A tryptophan sits beside a proline in a surface loop of this target, a putative acetyltransferase from Tropicimonas. That loop, a nearby strand and a charged helix form the site facing a 93-residue minibinder.

Target sequence: MSAAQIRRGDPREPGATALLRASQEIMHASSPPEARNYLPIDKLVAPEIHFFVAEVGEDAQGCVALAERDGYGEVKSMFVRADMRGSGLAAELLAHVEQEARQLGFPLMLLETGTELKAALRFYERSGYAYRGAFGDYTPTPWSLYMEKAL

Starting binder: GPYDLANGNPEAVRMLREFILRAVDAHADDPERLAQALGRHIYDTYLRGLKESGRLSYEDFLAEVREAIRAARSPEEVAERILALVERKLRSA

In silico complex, binder last:
């Protein structure tokens, strides 16, 4: 239903950078430094990271990254501007990276999100994700929950 | 390390308590979601040895988490009951 077009992008594009900074500002206002698990822009440009931007016209309205990991894909940097929430844009972005992960041959998608982020947790549940324990290099903290979906 | 509840590591206890309190704050309106979030995280992270040895099933652990939530009268009591539950599982291993 969203009028947005999703495309592969570079996190250094001004629109993408603005989205990432907005997401980081929200996280910084609500969590201590050790609970901030986002990838900085210089890590989002790594070759194992696939970054996508959703645009309405030329206006960037959301983003998401797929990180290639050892045996699974990881959702990173999912963000949708507040006025686009409820529009279905987050679901479109998630479906996009899930398709990318399937095409790369990953059997599983994993993610970390904030323990108190009710809307995000319910969104991932509706999208078929189930709770699980910490994965990869994550050390459990009070601020993080982890979820997975078979692809 | 931060997961060493069996040795009474105060940091591990504090981190798990804080996790439980934050989860209760976020999910108090849905006890079943609270149980699933707490149960899976704790089982996979803090009870890994029991999980991997097959000495405690997730379903049995989840049932006890549900009971701890049901019996508690405050967020603090949820944390107290779940910490006690986890410590009992680790000591009986």
């Amino acid at each position: 239903m969203s009028a947005a077009q999703i495309r592969r992008g570079d996190p250094r594009e001004p629109g993408a950078t603005a989205l990432l900074r907005a997401s980081q500002e929200i996280m910084h206002a609500s969590s201590p430094p050790e609970a901030r698990n986002y990838l900085p822009i210089d890590k989002l440009v790594a070759p194992e990271i696939h970054f996508f931007v959703a645009e309405v016209g030329e206006d960037a309205q959301g983003c998401v990254a797929l990180a290639e990991r050892d045996g699974y894909g990881e959702v990173k940097s999912m963000f949708v501007r507040a006025d686009m929430r409820g529009s279905g844009l987050a679901a479109e972005l998630l479906a996009h990276v899930e398709q990318e992960a399937r095409q790369l041959g990953f059997p599983l998608m994993l993610l970390e999100t904030g323990t108190e982020l009710k809307a995000a947790l319910r969104f991932y549940e509706r999208s078929g994700y189930a709770y699980r324990g910490a994965f990869g290099d994550y050390t459990p903290t009070p601020w993080s929950l982890y979820m997975e979906k078979a692809l | 390390g931060p997961y060493d509840l069996a040795n009474g590591n105060p940091e591990a206890v504090r981190m798990l308590r804080e996790f439980i309190l934050r989860a209760v704050d976020a999910h108090a309106d849905d006890p079943e979601r609270l149980a699933q979030a707490l149960g899976r995280h704790i089982y996979d992270t803090y009870l890994r040895g029991l999980k991997e040895s097959g000495r405690l099933s997730y379903e049995d652990f989840l049932a006890e988490v549900r009971e701890a939530i049901r019996a508690a009268r405050s967020p603090e009591e949820v944390a107290e009951r779940i910490l006690a539950l986890v410590e009992r599982k680790l000591r009986s291993a």

All structures and outcomes here are model predictions, and experiments might tell a different story. Every mutation is in the binder, and each mutant is compared with the reference, the best design up to that point.

What happens with H41Y and D44Y together? In the binder's third helix, His41 rests on target Tyr146, while Asp44 hydrogen-bonds to the backbone of target Gly133. The mutant is less likely to bind, by the model, and has no reliable docked position. Two bulky rings may crowd this surface, though neither can be blamed alone.

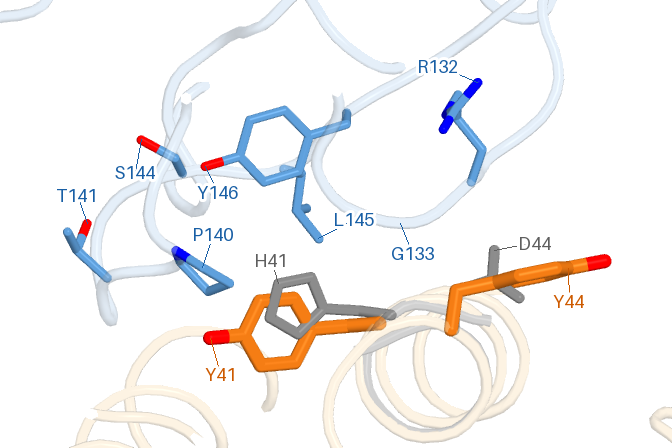
H41Y and D44Y, overlaid on the reference pose near target Gly133 and Tyr146, with old side chains gray, new ones orange and target residues blue. Only one of the repeated predictions is pictured each time, with dashes for its possible hydrogen bonds; the text goes by what most predictions agree on, which may be fewer bonds.

How does R33D fare? Arg33, on the same helix, forms a salt bridge with target Glu125 but also lies near the positive target Arg122. Predicted affinity falls, and the docking becomes uncertain. Aspartate probably trades attraction to Glu125 for repulsion, at a cost that any relief near Arg122 cannot repay.

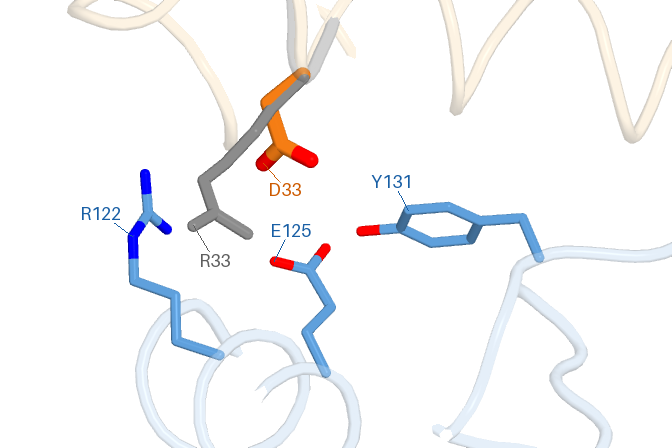
R33D, overlaid on the reference pose by target Arg122, Glu125 and Tyr131.

What about D44T, which replaces the aspartate bonded to target Gly133? It is predicted to be harmful, leaving no dependable pose. Threonine can still form hydrogen bonds, so the loss may reflect aspartate's charge or shape.

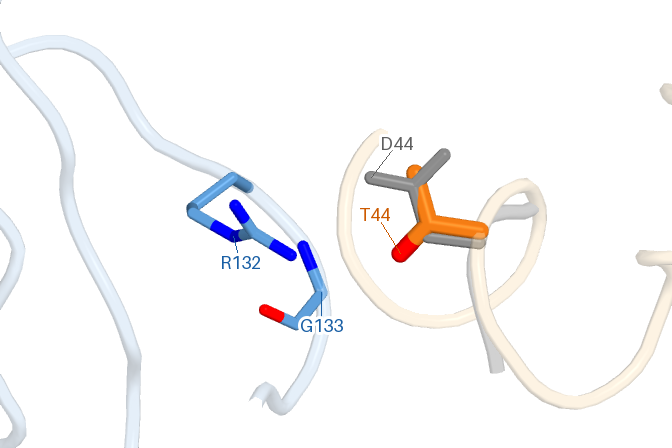
D44T, overlaid on the reference pose by target Arg132 and Gly133.

What does R22L do? Arg22, in the binder's second helix, lies against target Thr115, Pro142 and Trp143 and pairs with target Glu116. The mutant comes out behind in the prediction, without a settled placement. Leucine offers a hydrophobic surface but lacks arginine's reach and polar tip.

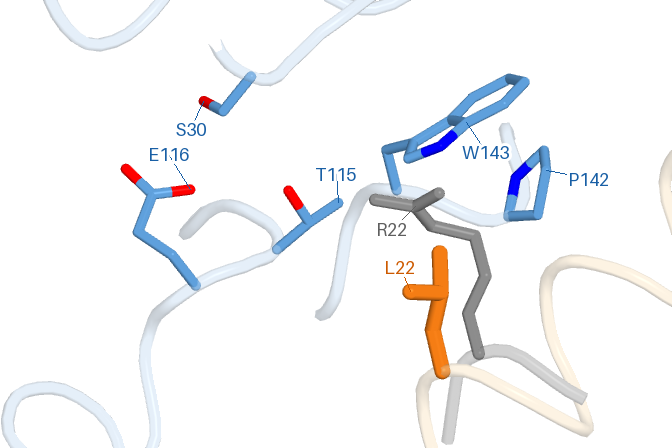
R22L near target Thr115, Glu116, Pro142 and Trp143.

And R22D, which reverses the charge of that arginine? This is predicted to be deleterious, and the model cannot place the binder with confidence. A short acid would cover little of target Trp143 and could repel target Glu116.

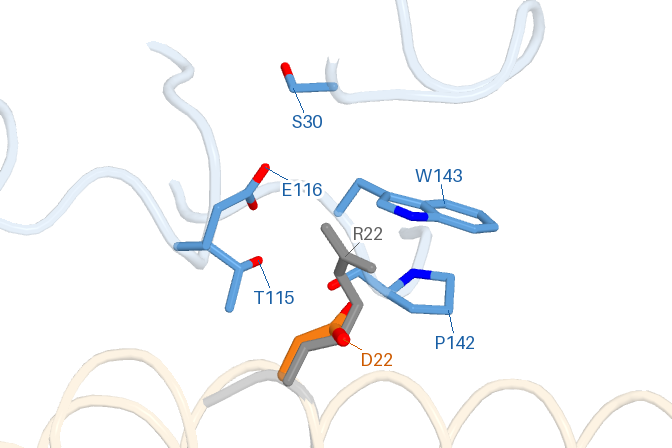
R22D, overlaid on the reference pose by target Glu116, Pro142 and Trp143.

Does R48H matter? Arg48, in the third helix, makes no lasting contact with the target. The mutation is predicted to be neutral, and the reference stays. Histidine makes no lasting contact either. Elsewhere, binder Tyr3 gains hydrogen bonds to the backbone of target Pro140 and Thr141, with no evident benefit.

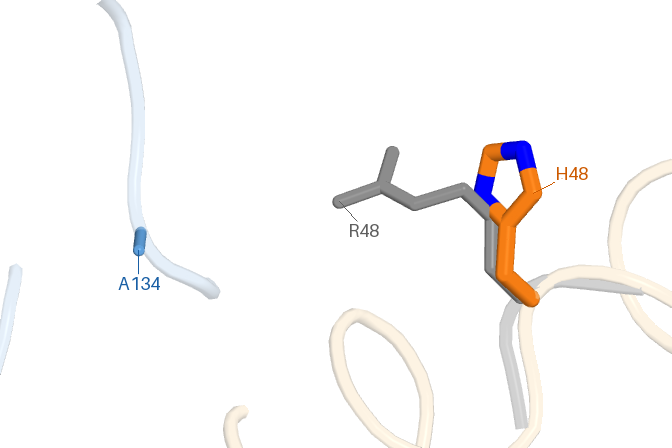
R48H near target Ala134.

What follows from Y3L with Q36W? In the reference, Tyr3 of the first helix has no stable target contact, and Gln36 of the third only grazes target Tyr131. Predicted affinity falls and no clear pose emerges. The old contacts are too slight to explain why.

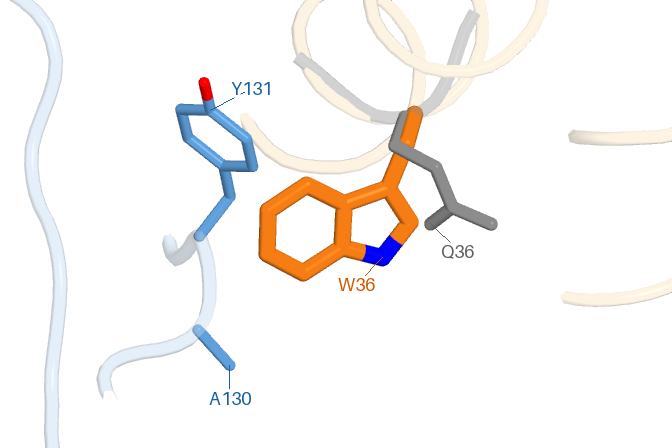
Q36W, overlaid on the reference pose by target Ala130 and Tyr131.

How about R22K, which keeps a positive charge where Arg22 meets target Glu116 and Trp143? The mutant is less likely to bind, by the model, and its docking is unreliable. Charge alone seems insufficient here, and arginine's broad, flat guanidinium group may fit the loop better.

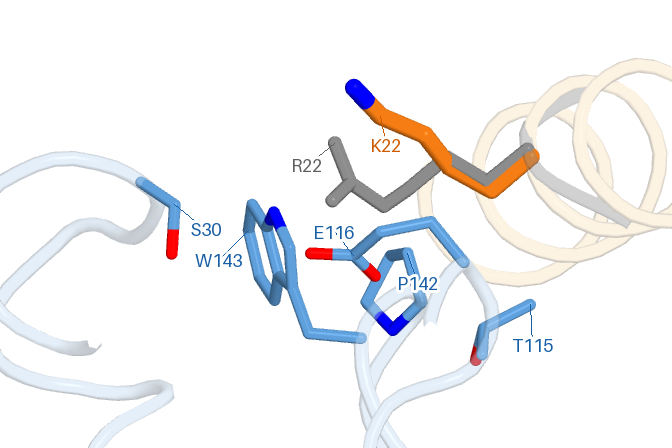
R22K, overlaid on the reference pose by target Glu116, Pro142 and Trp143.

What comes of T45N? Thr45, in the third helix, leans on target Pro140. Predicted affinity rises sharply, and this mutant becomes the reference. Asn45 still touches Pro140, reaches target Gly133 and hydrogen-bonds to the backbone of target Ala134, while binder Met15 gains contact with target Thr141. The amide probably has the length and geometry to meet an exposed backbone group.

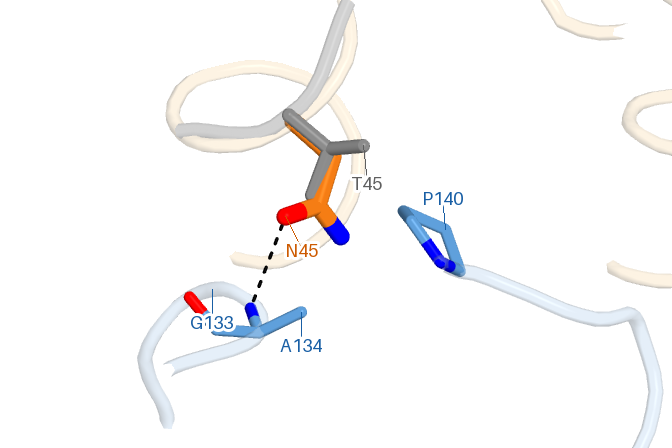
T45N with target Gly133, Ala134 and Pro140.

What if A23T, A26V and R33M are combined? In the second helix, Ala23 brushes target Thr115 and Ala26 touches target Glu116, while Arg33 in the third pairs with target Glu125. The combination is predicted to be harmful. Thr23 still only brushes Thr115, Val26 adds target Lys118, and Met33 lies against Glu125 and target Tyr131. Binder His27 gains a hydrogen bond to Tyr131, but binder Ala37 leaves target Leu145. The missing salt bridge is a plausible cause, though it is not isolated.

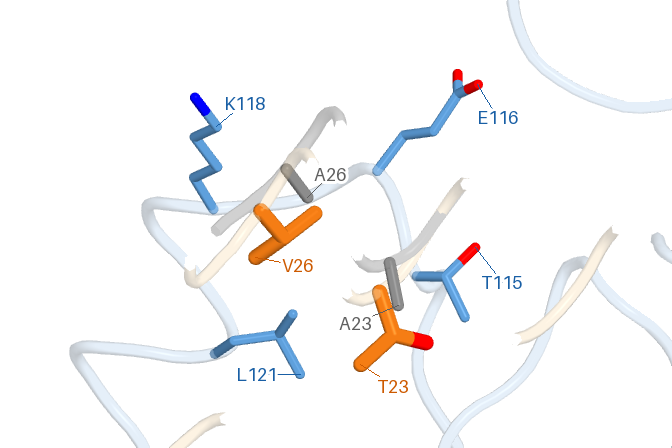
A26V and A23T near target Thr115, Glu116, Lys118 and Leu121.

How do H41V and R48P work together? His41 now lightly touches target Pro140, Leu145, Tyr146 and their neighbours, and Arg48 remains out of contact. The mutant comes out ahead in the prediction, so both mutations enter the reference. Val41 also touches only lightly, and Pro48 has no steady partner. Binder Arg33, Asn45 and Tyr46 gain packing on target Tyr131, Ala134 and Pro140 respectively, while binder Phe19 leaves target Thr115. A smaller residue at 41 may let the helix settle, but the proline could also contribute.

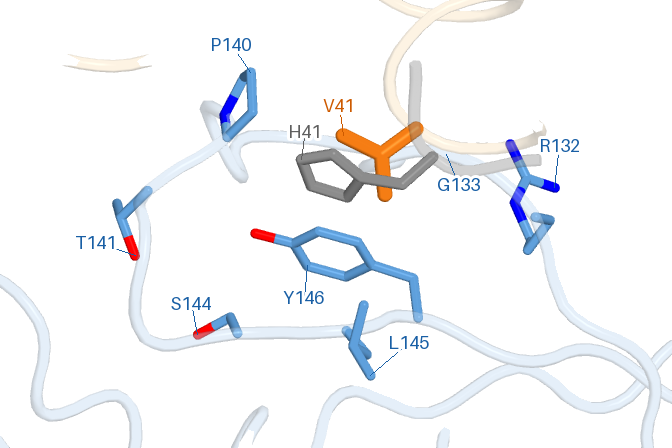
H41V among target Arg132, Gly133, Pro140, Leu145 and Tyr146.

What is the effect of Y3F with E18F? Tyr3 now rests on target Thr139 and Pro140, hydrogen-bonding to the latter's backbone, and Glu18 of the second helix lies on target Pro142. Predicted affinity falls steeply, with no trustworthy pose. Phenylalanine lacks tyrosine's hydroxyl, and a ring at 18 may fit poorly against Pro142, but the two effects cannot be separated.

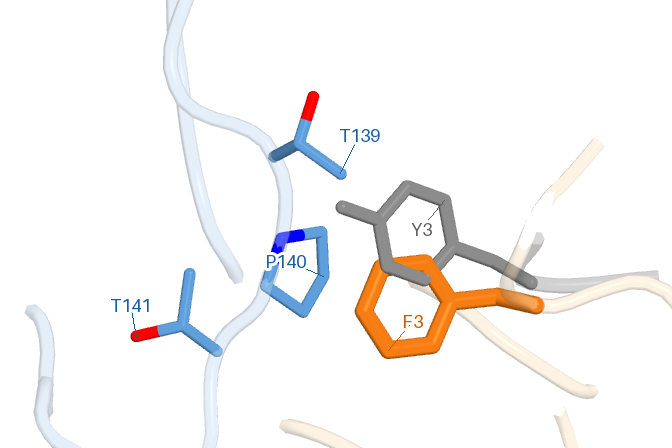
Y3F near target Thr139, Pro140 and Thr141.

Where do M15I and R22H lead? Both second-helix residues touch target Pro142, and Arg22 also meets target Trp143 and Glu116. The pair is predicted to be strongly deleterious. Ile15 shifts to target Pro140 and Thr141. His22 keeps Pro142 and Trp143, even hydrogen-bonding to the tryptophan, but loses the Glu116 salt bridge. Histidine may be too short, or the branched isoleucine may sit badly.

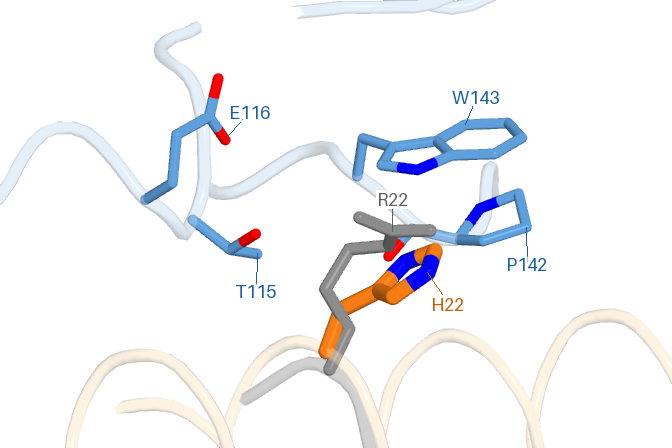
R22H with target Thr115, Glu116, Pro142 and Trp143.

And M15I paired with R33Y? Met15 lies on target Pro142, while Arg33 pairs with target Glu125 and rests on target Tyr131. The mutant is far less likely to bind, by the model, and has no convincing placement. Tyrosine cannot supply the salt bridge, but M15I, shared with the previous mutant, is also suspect.

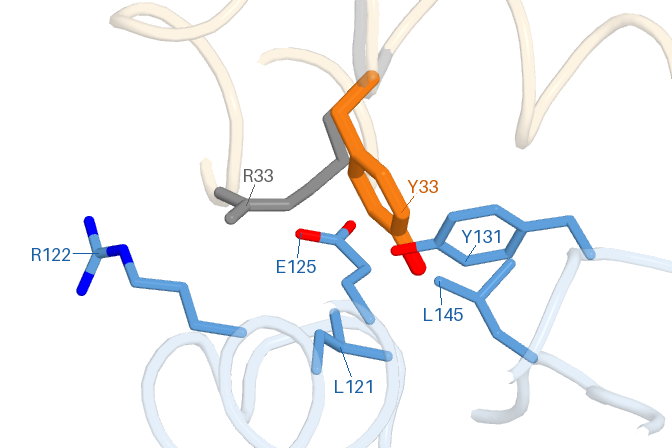
R33Y, overlaid on the reference pose by target Arg122, Glu125 and Tyr131.

What do Y3S, H27F and D30S bring? Tyr3 holds target Thr139 and Pro140. His27, in the second helix, touches target Lys118 and hydrogen-bonds to the backbone of target Thr115, while Asp30, in the following loop, has no steady partner. The set is predicted to be beneficial and becomes the reference. Neither serine keeps a target contact, but Phe27 settles against target Leu121, Tyr131 and Leu145. Binder Ala26 moves from target Glu116 to Thr115, and binder Asp29 switches its salt bridge from Lys118 to target Arg122. Covering that hydrophobic patch is the likeliest source of the gain, though Phe27 is not tested alone.

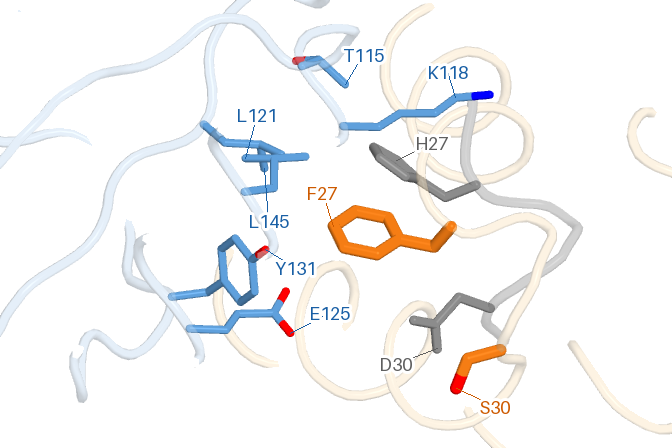
H27F and D30S near target Lys118, Leu121, Tyr131 and Leu145.

What results from D44T, N45S and Y46V? Asp44 and Asn45 hydrogen-bond to the backbone of target Gly133 and Ala134 respectively, and Tyr46 skims target Pro140. The mutant comes out far behind in the prediction. Thr44 keeps its hydrogen bond, but Ser45 loses the one to Ala134 and Val46 loses contact. New hydrogen bonds from binder Arg22 to target Thr115 and Pro142 do not compensate. Serine is probably too short, although D44T is also unfavorable alone.

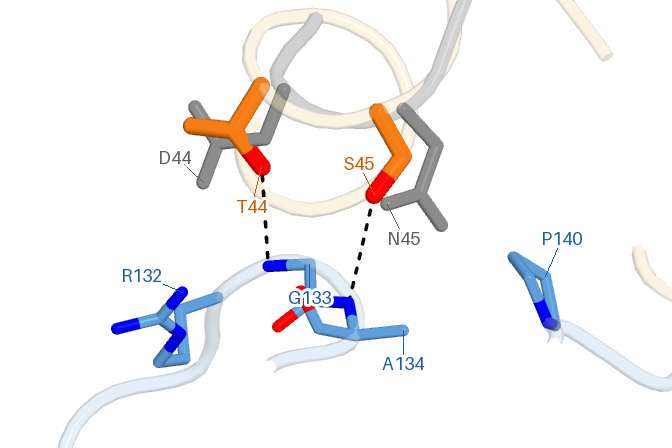
N45S and D44T with target Arg132, Gly133, Ala134 and Pro140.

The best design overall carries Y3S, H27F, D30S, H41V, T45N and R48P. It has a confidently modelled interface and is far more likely to bind than the start, by the model.

Final binder: GPSDLANGNPEAVRMLREFILRAVDAFADSPERLAQALGRVIYDNYLPGLKESGRLSYEDFLAEVREAIRAARSPEEVAERILALVERKLRSA

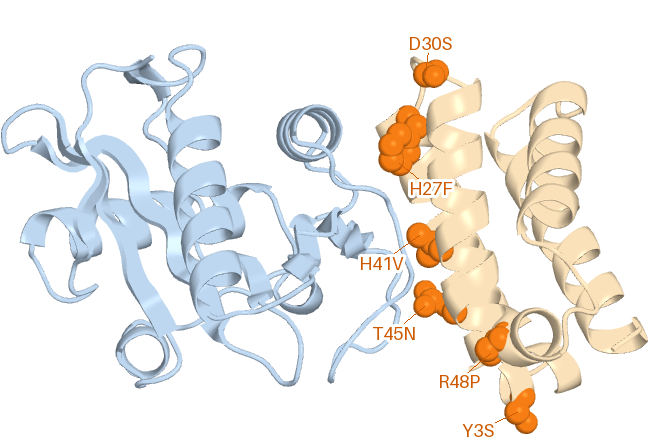
The final complex, with the target pale blue, the binder pale orange and side chains that differ from the start as orange spheres.

Against this target, the predictions favor polar side chains that meet the backbone at Gly133 and Ala134: binder Asp44 and, most clearly, Asn45. They favor covering target Pro142 with binder Met15, Glu18, Phe19 and Arg22. The arginine also lies on target Trp143, and it is preferred to every replacement tried even though its Glu116 salt bridge is absent from the final model.

On the target's helix, binder Asp29 and Arg33 supply opposite charges to Arg122 and Glu125. Binder Ala37 and Arg40 rest on target Tyr131. With less certainty, since each arrives alongside other mutations, the predictions favor an aromatic at binder position 27 for target Leu121, Tyr131 and Leu145, and a compact residue at 41. They argue against replacing Arg22 or Arg33, putting threonine at 44, shortening Asn45, or placing bulky rings at both 41 and 44.